Biochemist: The target is a DUF1934 domain-containing protein from Eubacteriales: MKIIYTVGGVLNKGFVGQISYTVCLDKEYREMDIAFTFDKQHYTHITEEAETEFIAACKGEYESEIREKEQIINTLKGMKTEIHTIATMNDAFIGGVHKQLTERHMHYSCEYTSEGCLPQESLQGVIRLTLVVFNVILDDTHYEVTLSVNGEEKGGSHV

The starting binder is this nanobody: QVQLVESGGALVQPGGSLRLSCAASGFTLRDYYMRWYRQAPGKEREWVAYISVLGVVKSYEDSVKGRFTISRDDARNTVYLQMNSLKPEDTAVYYCAKSEVGGPPGAIDSWGQGTQVTVSS

Co-folded model of the target and the binder:
Amino acid sequence: MKIIYTVGGVLNKGFVGQISYTVCLDKEYREMDIAFTFDKQHYTHITEEAETEFIAACKGEYESEIREKEQIINTLKGMKTEIHTIATMNDAFIGGVHKQLTERHMHYSCEYTSEGCLPQESLQGVIRLTLVVFNVILDDTHYEVTLSVNGEEKGGSHV
Amino acid sequence: QVQLVESGGALVQPGGSLRLSCAASGFTLRDYYMRWYRQAPGKEREWVAYISVLGVVKSYEDSVKGRFTISRDDARNTVYLQMNSLKPEDTAVYYCAKSEVGGPPGAIDSWGQGTQVTVSS
């Protein structure tokens, strides 16, 4: 596989939105992979700061139910940064990953198509990857997108 | 001719530090996710850490988070594993592994020969 596009970014706590990356394929290909990874999905060390911030967000209505330290800690351990990935080719849906994986691939080949993706006979034109970002829980959350291709078709449509 | 050569393994006391190196030859490091695995005697090989192509994403197995740091130097075609606060349970042969970005998740193209890390009092 040959990498044709790579981009990194940083998300900070509280960000909600969509981020799209558009790549124009120069030729027709038989195989493509869209890789997405990010580093801070869960709290790794529960702190009084994170605990206090959660309690404040609950507005006190659940004080009696979350007053116990263990209940608060368990709630915090269940929190995660949630990002969905959606891919289109020429404005048509070709795949999406909703599983909460910190490393994801949308792979397209004649032998194999990733779960959540639609088989493609031809990989050409405009590829768009959209990150649908929910509930970023930690500052300085890094991510990286990589687009790779293989199997250049003879006489590609973009010549 | 693809080769991964690990070095820096040693015998060290608990609480000590080591820096492992993985020198790559026969390919360009920058086109791959790079990973560290370890295998204790009589156990299955387990994943330890990975680093993305740009090096901006790093991930670790839970038991080593906060103690181990993966890094890459693409100009020197080398991957590192800095290991701090070493524990007896970190005793293993450590392997560098390359995985193609476009391959299935966790698919390993090549392994190094391994370097022995022993942590004992």

All structures and binding outcomes here are computed, not measured.

The first candidate has threonine in place of the binder's Val57, valine in place of Glu100 and tyrosine in place of Pro105. Val57 rests on target Thr37, Phe38, Asp39, His142 and Tyr143, Glu100 hydrogen-bonds to the backbone of target Met1, and Pro105 lies against target His105. With only these differences, would binding remain the same?

Structural biologist: No, it is predicted to fall sharply, with no reliable placement on the target. Threonine may put an unsatisfied hydroxyl into a snug contact, but any of the swaps could be responsible.

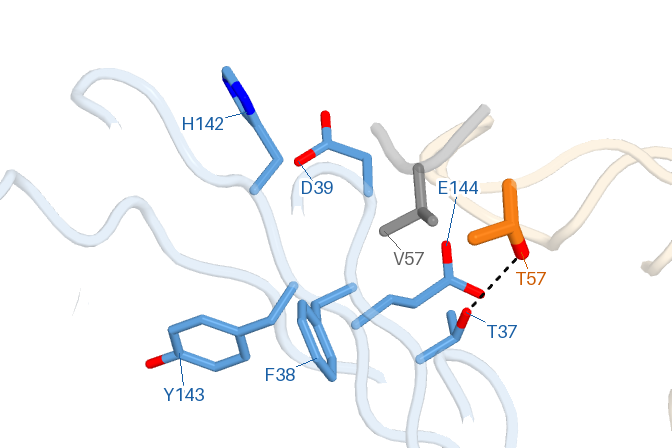
Threonine in place of Val57 near target Phe38 and Tyr143, with the old side chain gray, the new one orange and target residues blue. In every panel, a dashed line is a polar contact in that particular model; the text follows the consensus of the predictions, so the two can differ.

Biochemist: Take histidine in place of both Tyr33 and Lys58, and asparagine in place of Gly102. Tyr33 grazes several target residues, including Thr37 and Glu144, Lys58 brushes target Asp39, and Gly102 makes a backbone hydrogen bond with target His107. Should we expect improvement?

Structural biologist: No, expect a steep decline. No convincing complex emerges. The CDR3 loop may need glycine's flexibility at 102, though that swap isn't isolated.

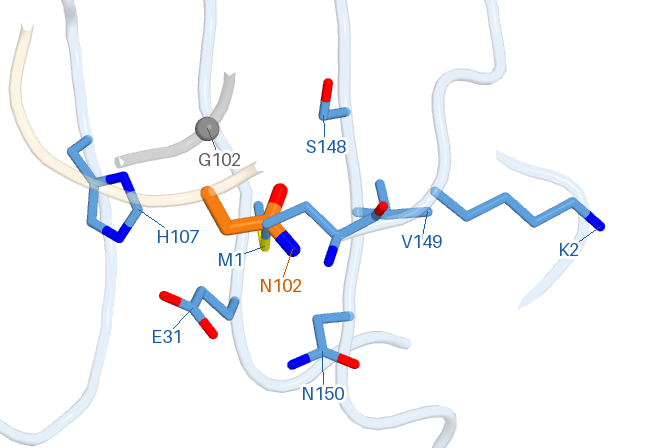
Asparagine in place of Gly102, overlaid on the earlier pose near target His107 and Ser148.

Biochemist: In CDR2, Ser52, Leu54 and Val56 all contact target Glu144, the first two with hydrogen bonds. Do arginine in place of Ser52, histidine in place of Leu54 and asparagine in place of Val56 damage the interface?

Structural biologist: Yes, predicted binding suffers badly, and the binder's position becomes uncertain. Arginine complements glutamate in charge, but may be too large for serine's space.

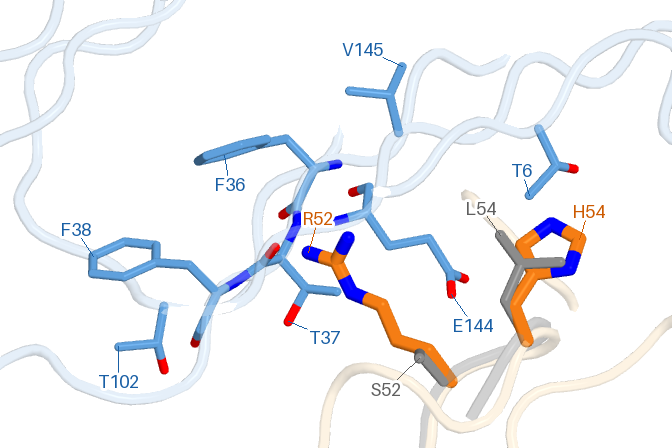
Arginine in place of Ser52 and histidine in place of Leu54, overlaid on the earlier pose near target Thr6 and Glu144.

Biochemist: Asp31 in CDR1 just reaches target Ile3. If tyrosine in place of Asp31 were the only difference, would binding stay the same?

Structural biologist: No, modelled binding drops greatly, leaving no dependable pose. That faint original contact doesn't explain so large an effect.

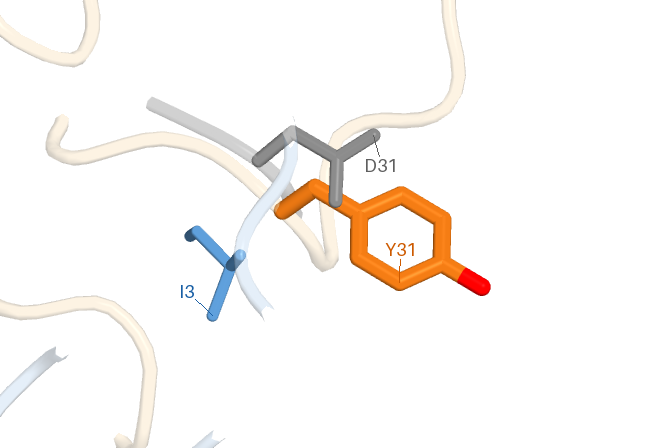
Tyrosine in place of Asp31, beside target Ile3.

Biochemist: Consider glycine in place of Val56, proline in place of Val101 and alanine in place of Pro105. The originals lean on target Glu144, Thr146 and His105 respectively, and Val101 has a backbone hydrogen bond to that histidine. Should the binder improve?

Structural biologist: No, expect a decline. Pro101 meets target Ile3 and makes a backbone hydrogen bond with target Ser148, while binder Tyr33 gains a hydrogen bond to target Thr146. But Gly56 and Ala105 only skim the surface, and their lost packing probably outweighs those gains.

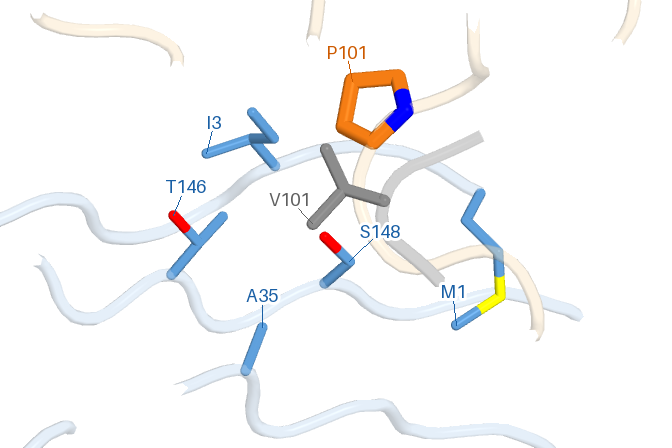
Proline in place of Val101, near target Ile3, Thr146 and Ser148.

Biochemist: Leu54 covers target Thr6, Val7 and Glu144, and Val57 sits by target Phe38 and Tyr143. Do phenylalanine in place of Leu54 and isoleucine in place of Val57 harm the interface?

Structural biologist: Yes, binding is predicted to suffer severely, with no credible docking. Both swaps stay hydrophobic but add bulk, suggesting that at least one site has little spare room.

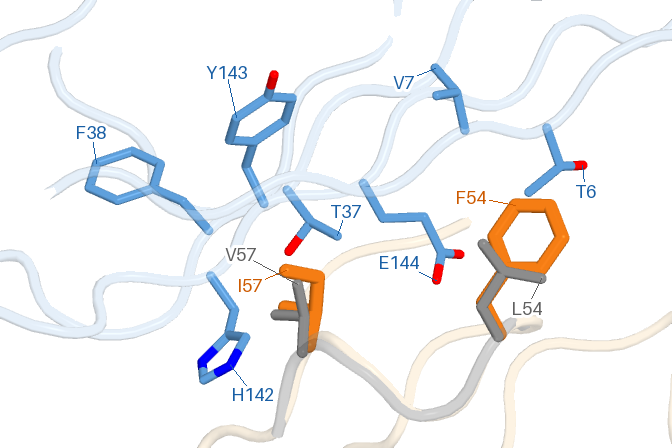
Phenylalanine in place of Leu54 and isoleucine in place of Val57, overlaid on the earlier pose near target Val7 and Phe38.

Biochemist: Suppose we have glutamate in place of Val57, on that same patch, and tyrosine in place of Gly103, which lightly touches target Asp33 and His105. Would binding be unchanged?

Structural biologist: No, computed binding is far weaker, and the arrangement is unresolved. Glutamate could be repelled by target Asp39 and Glu144, and tyrosine could crowd CDR3.

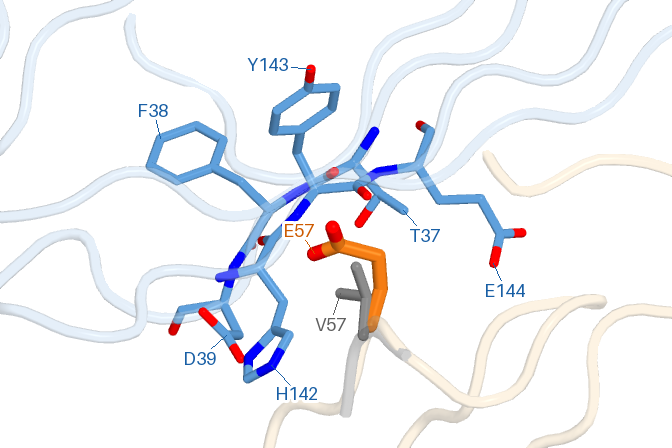
Glutamate in place of Val57, overlaid on the earlier pose near target Asp39 and Glu144.

Biochemist: Tyr50 in CDR2 hydrogen-bonds to target Thr37. With isoleucine in place of Tyr50, should we expect a better binder?

Structural biologist: No, expect a much worse one, without a trustworthy pose. Isoleucine has neither the ring nor the hydroxyl, and either loss might matter.

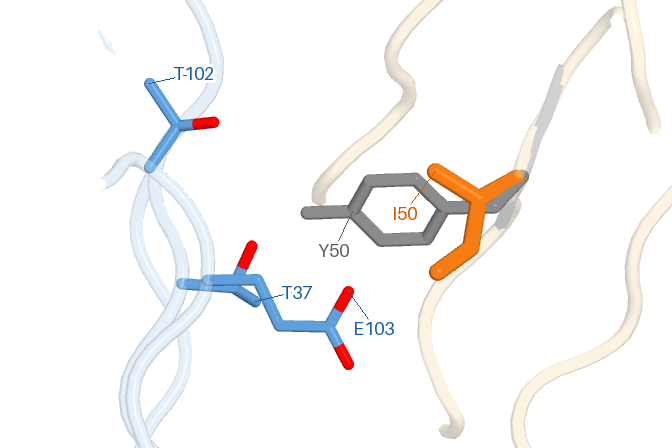
Isoleucine in place of Tyr50, overlaid on the earlier pose near target Thr37 and Glu103.

Biochemist: Val53 in CDR2 presses on target Ile3 and makes a backbone hydrogen bond with target Glu144. Can you tell me whether isoleucine in place of Val53 damages the interface?

Structural biologist: It is predicted to benefit binding, making this the best design so far. Both contacts persist, and the extra carbon plausibly fills space beside target Ile3. The gain comes even though binder Val101 loses its hydrogen bond to target His105 and its packing against target Thr146.

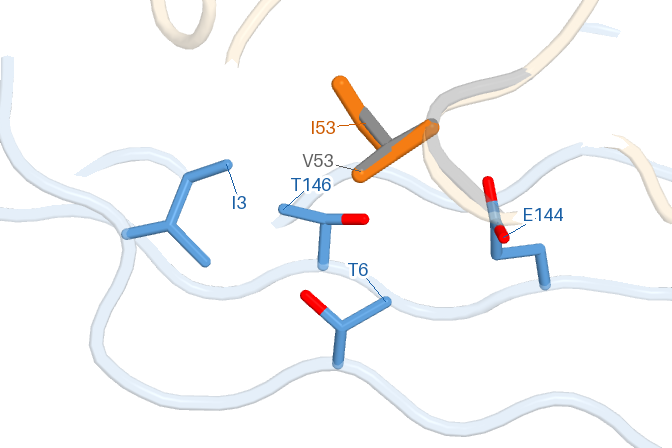
Isoleucine in place of Val53, near target Ile3 and Glu144.

Biochemist: Keeping Ile53, take glycine in place of Val56, which contacts target Glu144, and leucine in place of Val101, which now rests on target Ile3. Would binding remain the same?

Structural biologist: No, it is predicted to decrease greatly. The binder shifts, and Leu101 reaches target Met1 and Ile3, while Gly56 only grazes target Asp39, His142 and Glu144. Both candidates with Gly56 fare poorly, so I suspect the missing side chain.

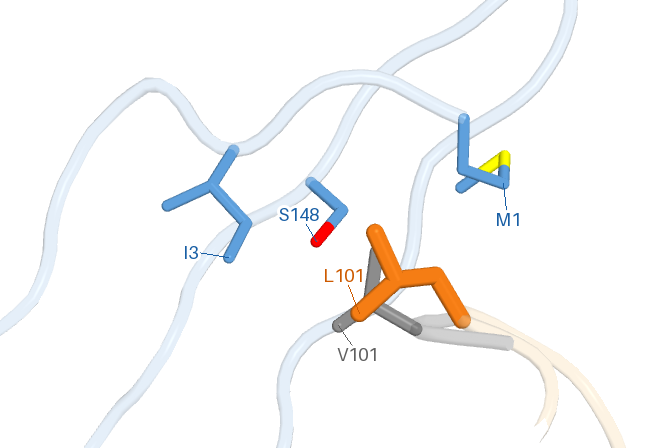
Leucine in place of Val101, near target Met1, Ile3 and Ser148.

Biochemist: What about leucine in place of Val101 alongside proline in place of Thr28 and arginine in place of Ala107? Val101 lies on target Ile3, and the other two have no lasting target contact. Should we expect improvement?

Structural biologist: Yes, improvement is expected, and all three swaps join the best design so far. Leu101 again spans target Met1 and Ile3, a plausible hydrophobic match. Binder Gly103 gains backbone hydrogen bonds to target Asp33 and His107 as binder Gly102 loses its own, and Pro105 settles against target Glu103. Pro28 and Arg107 make no stable contact but might shape the loops, so leucine can't take sole credit.

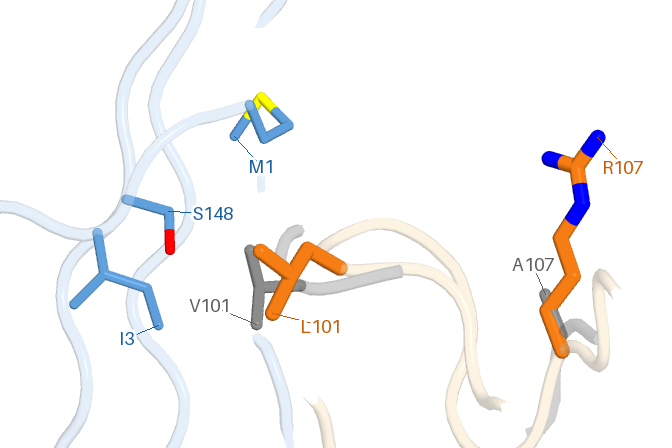
Leucine in place of Val101 and arginine in place of Ala107, with target Met1, Ile3 and Ser148.

Biochemist: Now Tyr33 brushes target Ala35, Glu144 and Thr146, Tyr50 only skims target Thr37 and Glu103, and Leu101 covers target Met1 and Ile3. Do phenylalanine in place of Tyr33, valine in place of Tyr50 and glutamine in place of Leu101 hurt the interface?

Structural biologist: Yes, modelled binding suffers. Phe33 meets target Thr37 and binder Pro104 meets target Tyr112, but Gln101 keeps only Met1. The new contacts from Gly103 to target Asp33 and from Pro105 to target Glu103 also disappear. Polar glutamine probably suits this patch less, and losing the ring at 50 may contribute.

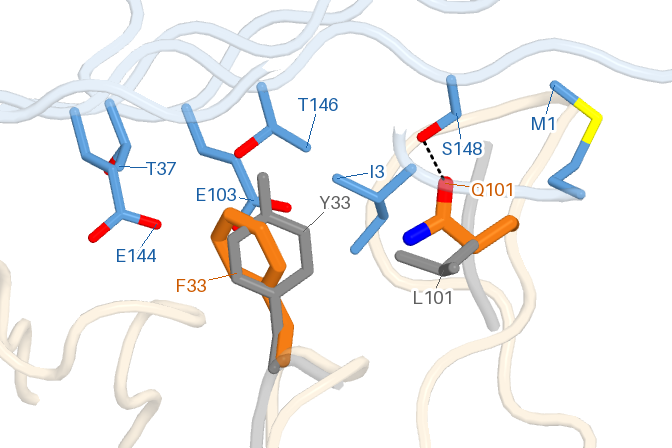
Glutamine in place of Leu101 and phenylalanine in place of Tyr33, near target Met1, Ile3 and Thr37.

Biochemist: Leu54 still lies across target Thr6, Val7 and Glu144, while Gly102 lightly touches target Asp33, His105 and His107. With just lysine in place of Leu54 and asparagine in place of Gly102, would binding hold steady?

Structural biologist: No, the prediction is a large decrease, with no well-defined complex. Lysine may lack the branched shape this site needs, although Asn102 also appears in an earlier poor candidate.

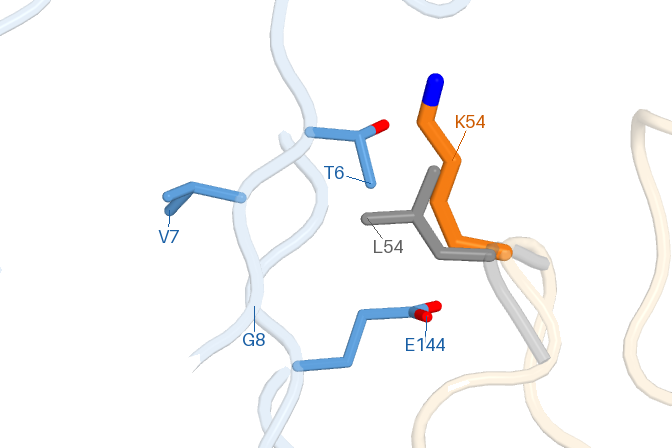
Lysine in place of Leu54, near target Thr6, Val7 and Glu144.

Biochemist: Consider glycine in place of Tyr33, whose contacts are faint, and leucine in place of both Val56 and Val57, which sit on target Glu144 and the target's Phe38 patch. Should that improve the binder?

Structural biologist: No, expect a large decline. Gly33 has no lasting contact, yet Leu56 adds target Gly8 and His142, Leu57 adds target Glu144, and binder Gly55 and Leu56 gain backbone hydrogen bonds to that glutamate. These contacts don't explain the loss; crowding or a looser CDR1 might.

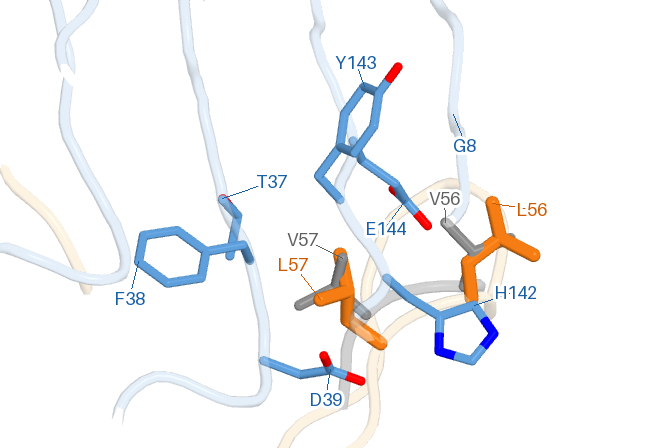
Leucine in place of both Val56 and Val57, near target Gly8, Phe38, His142 and Glu144.

Biochemist: Ser52 hydrogen-bonds to target Glu144, which Tyr33 grazes, and Gly106 just reaches target Glu103. Do leucine in place of Tyr33, aspartate in place of Ser52 and leucine in place of Gly106 damage the interface?

Structural biologist: Yes, predicted binding suffers heavily, and the binder can't be placed reliably. Repulsion between Asp52 and target Glu144 is one plausible cause.

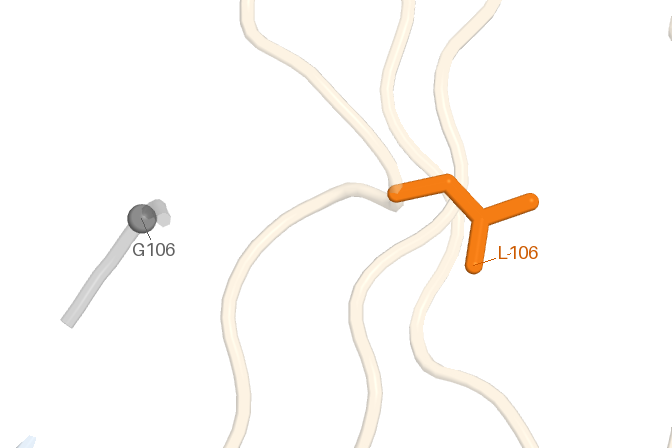
Leucine in place of Gly106, overlaid on the earlier pose, with no target residue close enough to draw.

Biochemist: Take leucine in place of Val57, proline in place of Leu101 and serine in place of Pro105. On the target, the originals cover the Phe38 patch, Met1 with Ile3, and Glu103 with His105. Would binding stay the same?

Structural biologist: No, it is computed to drop steeply. The binder moves, leaving Leu57 on target Thr37 and Glu103, Pro101 on target Ile3, and Ser105 without a steady partner. Despite new CDR2 contacts, binder Arg35 loses its salt bridge to target Glu103, and Gly103 loses its backbone hydrogen bonds. Changing several packing residues together probably dislodges these anchors.

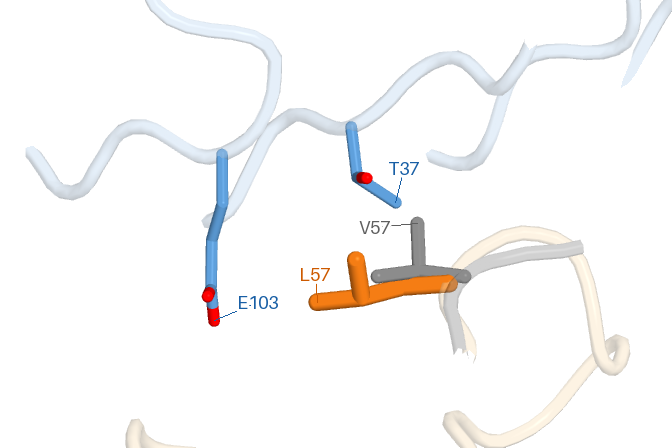
Leucine in place of Val57 near target Thr37 and Glu103, with the old binder overlaid on the new pose.

Biochemist: In the best design so far, Glu100 has no persistent target contact. With arginine in place of Glu100, should we expect improvement?

Structural biologist: No, expect no meaningful change, so glutamate stays. Arg100 finds no steady partner either, which probably explains why reversing the charge matters little. Binder Tyr33 gains a hydrogen bond to target Thr146 without evident benefit.

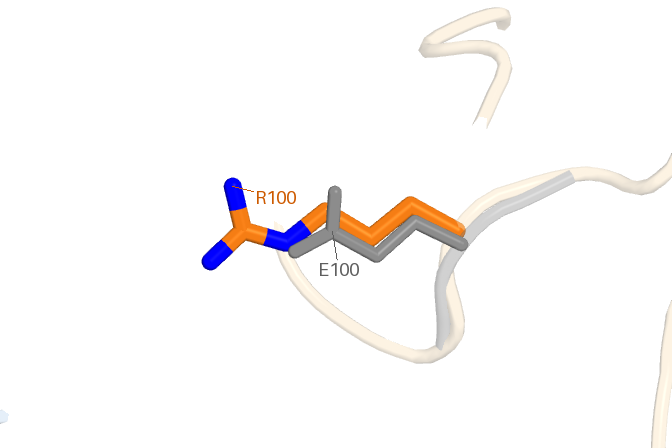
Arginine in place of Glu100, with no target residue close enough to draw.

Biochemist: Tyr33 still only brushes target Ala35, Glu144 and Thr146, as Tyr50 does target Thr37 and Glu103. Do alanine in place of Tyr33 and histidine in place of Tyr50 harm the interface?

Structural biologist: No, they are predicted to benefit binding, and both are kept. Ala33 has no lasting contact, and His50 retains the same light ones. Binder Gly102 regains its backbone hydrogen bond to target His107, while Gly103 loses those to target Asp33 and His107. The contacts don't clearly explain the gain. Smaller side chains may let the loops settle while preserving a polar ring at 50.

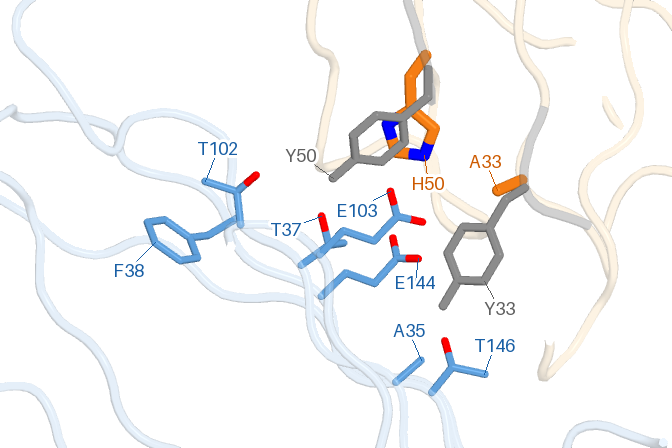
Histidine in place of Tyr50 and alanine in place of Tyr33, near target Ala35, Thr37 and Glu103.

Biochemist: Which design is best overall?

Structural biologist: That last candidate, carrying Pro28, Ala33, His50, Ile53, Leu101 and Arg107. It has a confidently modelled interface and is predicted to bind far better than the start: QVQLVESGGALVQPGGSLRLSCAASGFPLRDYAMRWYRQAPGKEREWVAHISILGVVKSYEDSVKGRFTISRDDARNTVYLQMNSLKPEDTAVYYCAKSELGGPPGRIDSWGQGTQVTVSS

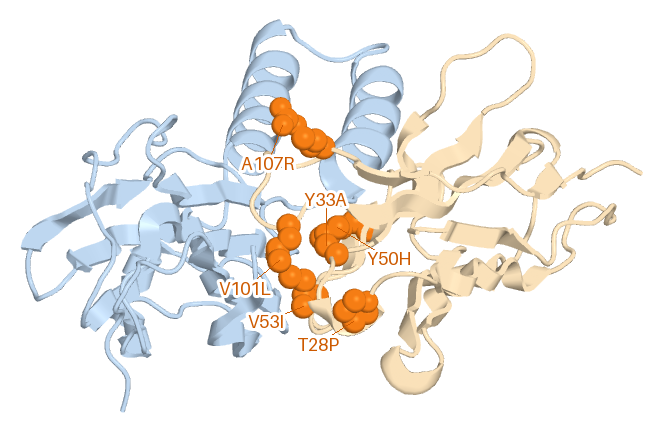
The whole final complex, with the target pale blue, the binder pale orange and side chains that differ from the start as orange spheres.

Biochemist: What does this target want from a binder?

Structural biologist: The predictions favor a closely fitted CDR2 around target Glu144, with a small hydrogen-bonding serine at 52, backbone hydrogen bonds from 53 and 54, and valine packing at 56. Branched hydrophobic side chains suit the surroundings: Ile53 on target Ile3 and Thr146, Leu54 on target Thr6 and Val7, and Val57 by target Phe38 and Tyr143. Ile53 is the only swap predicted to help in isolation.

In CDR3, they favor Leu101 against target Met1, Lys2, Ile3 and Ser148, glycines at 102 and 103 making backbone hydrogen bonds to target His107 and His105, and Pro105 against target Glu103 and His105. Binder Arg35 supplies the salt bridge to target Glu103, and alanine at 33 works when paired with histidine at 50.

They argue against an aliphatic residue at binder position 50 and, less certainly because those swaps come in groups, against charge at 52, 54 or 57, extra bulk at 54 or 57, glycine at 56, and replacing Pro105 or the CDR3 glycines.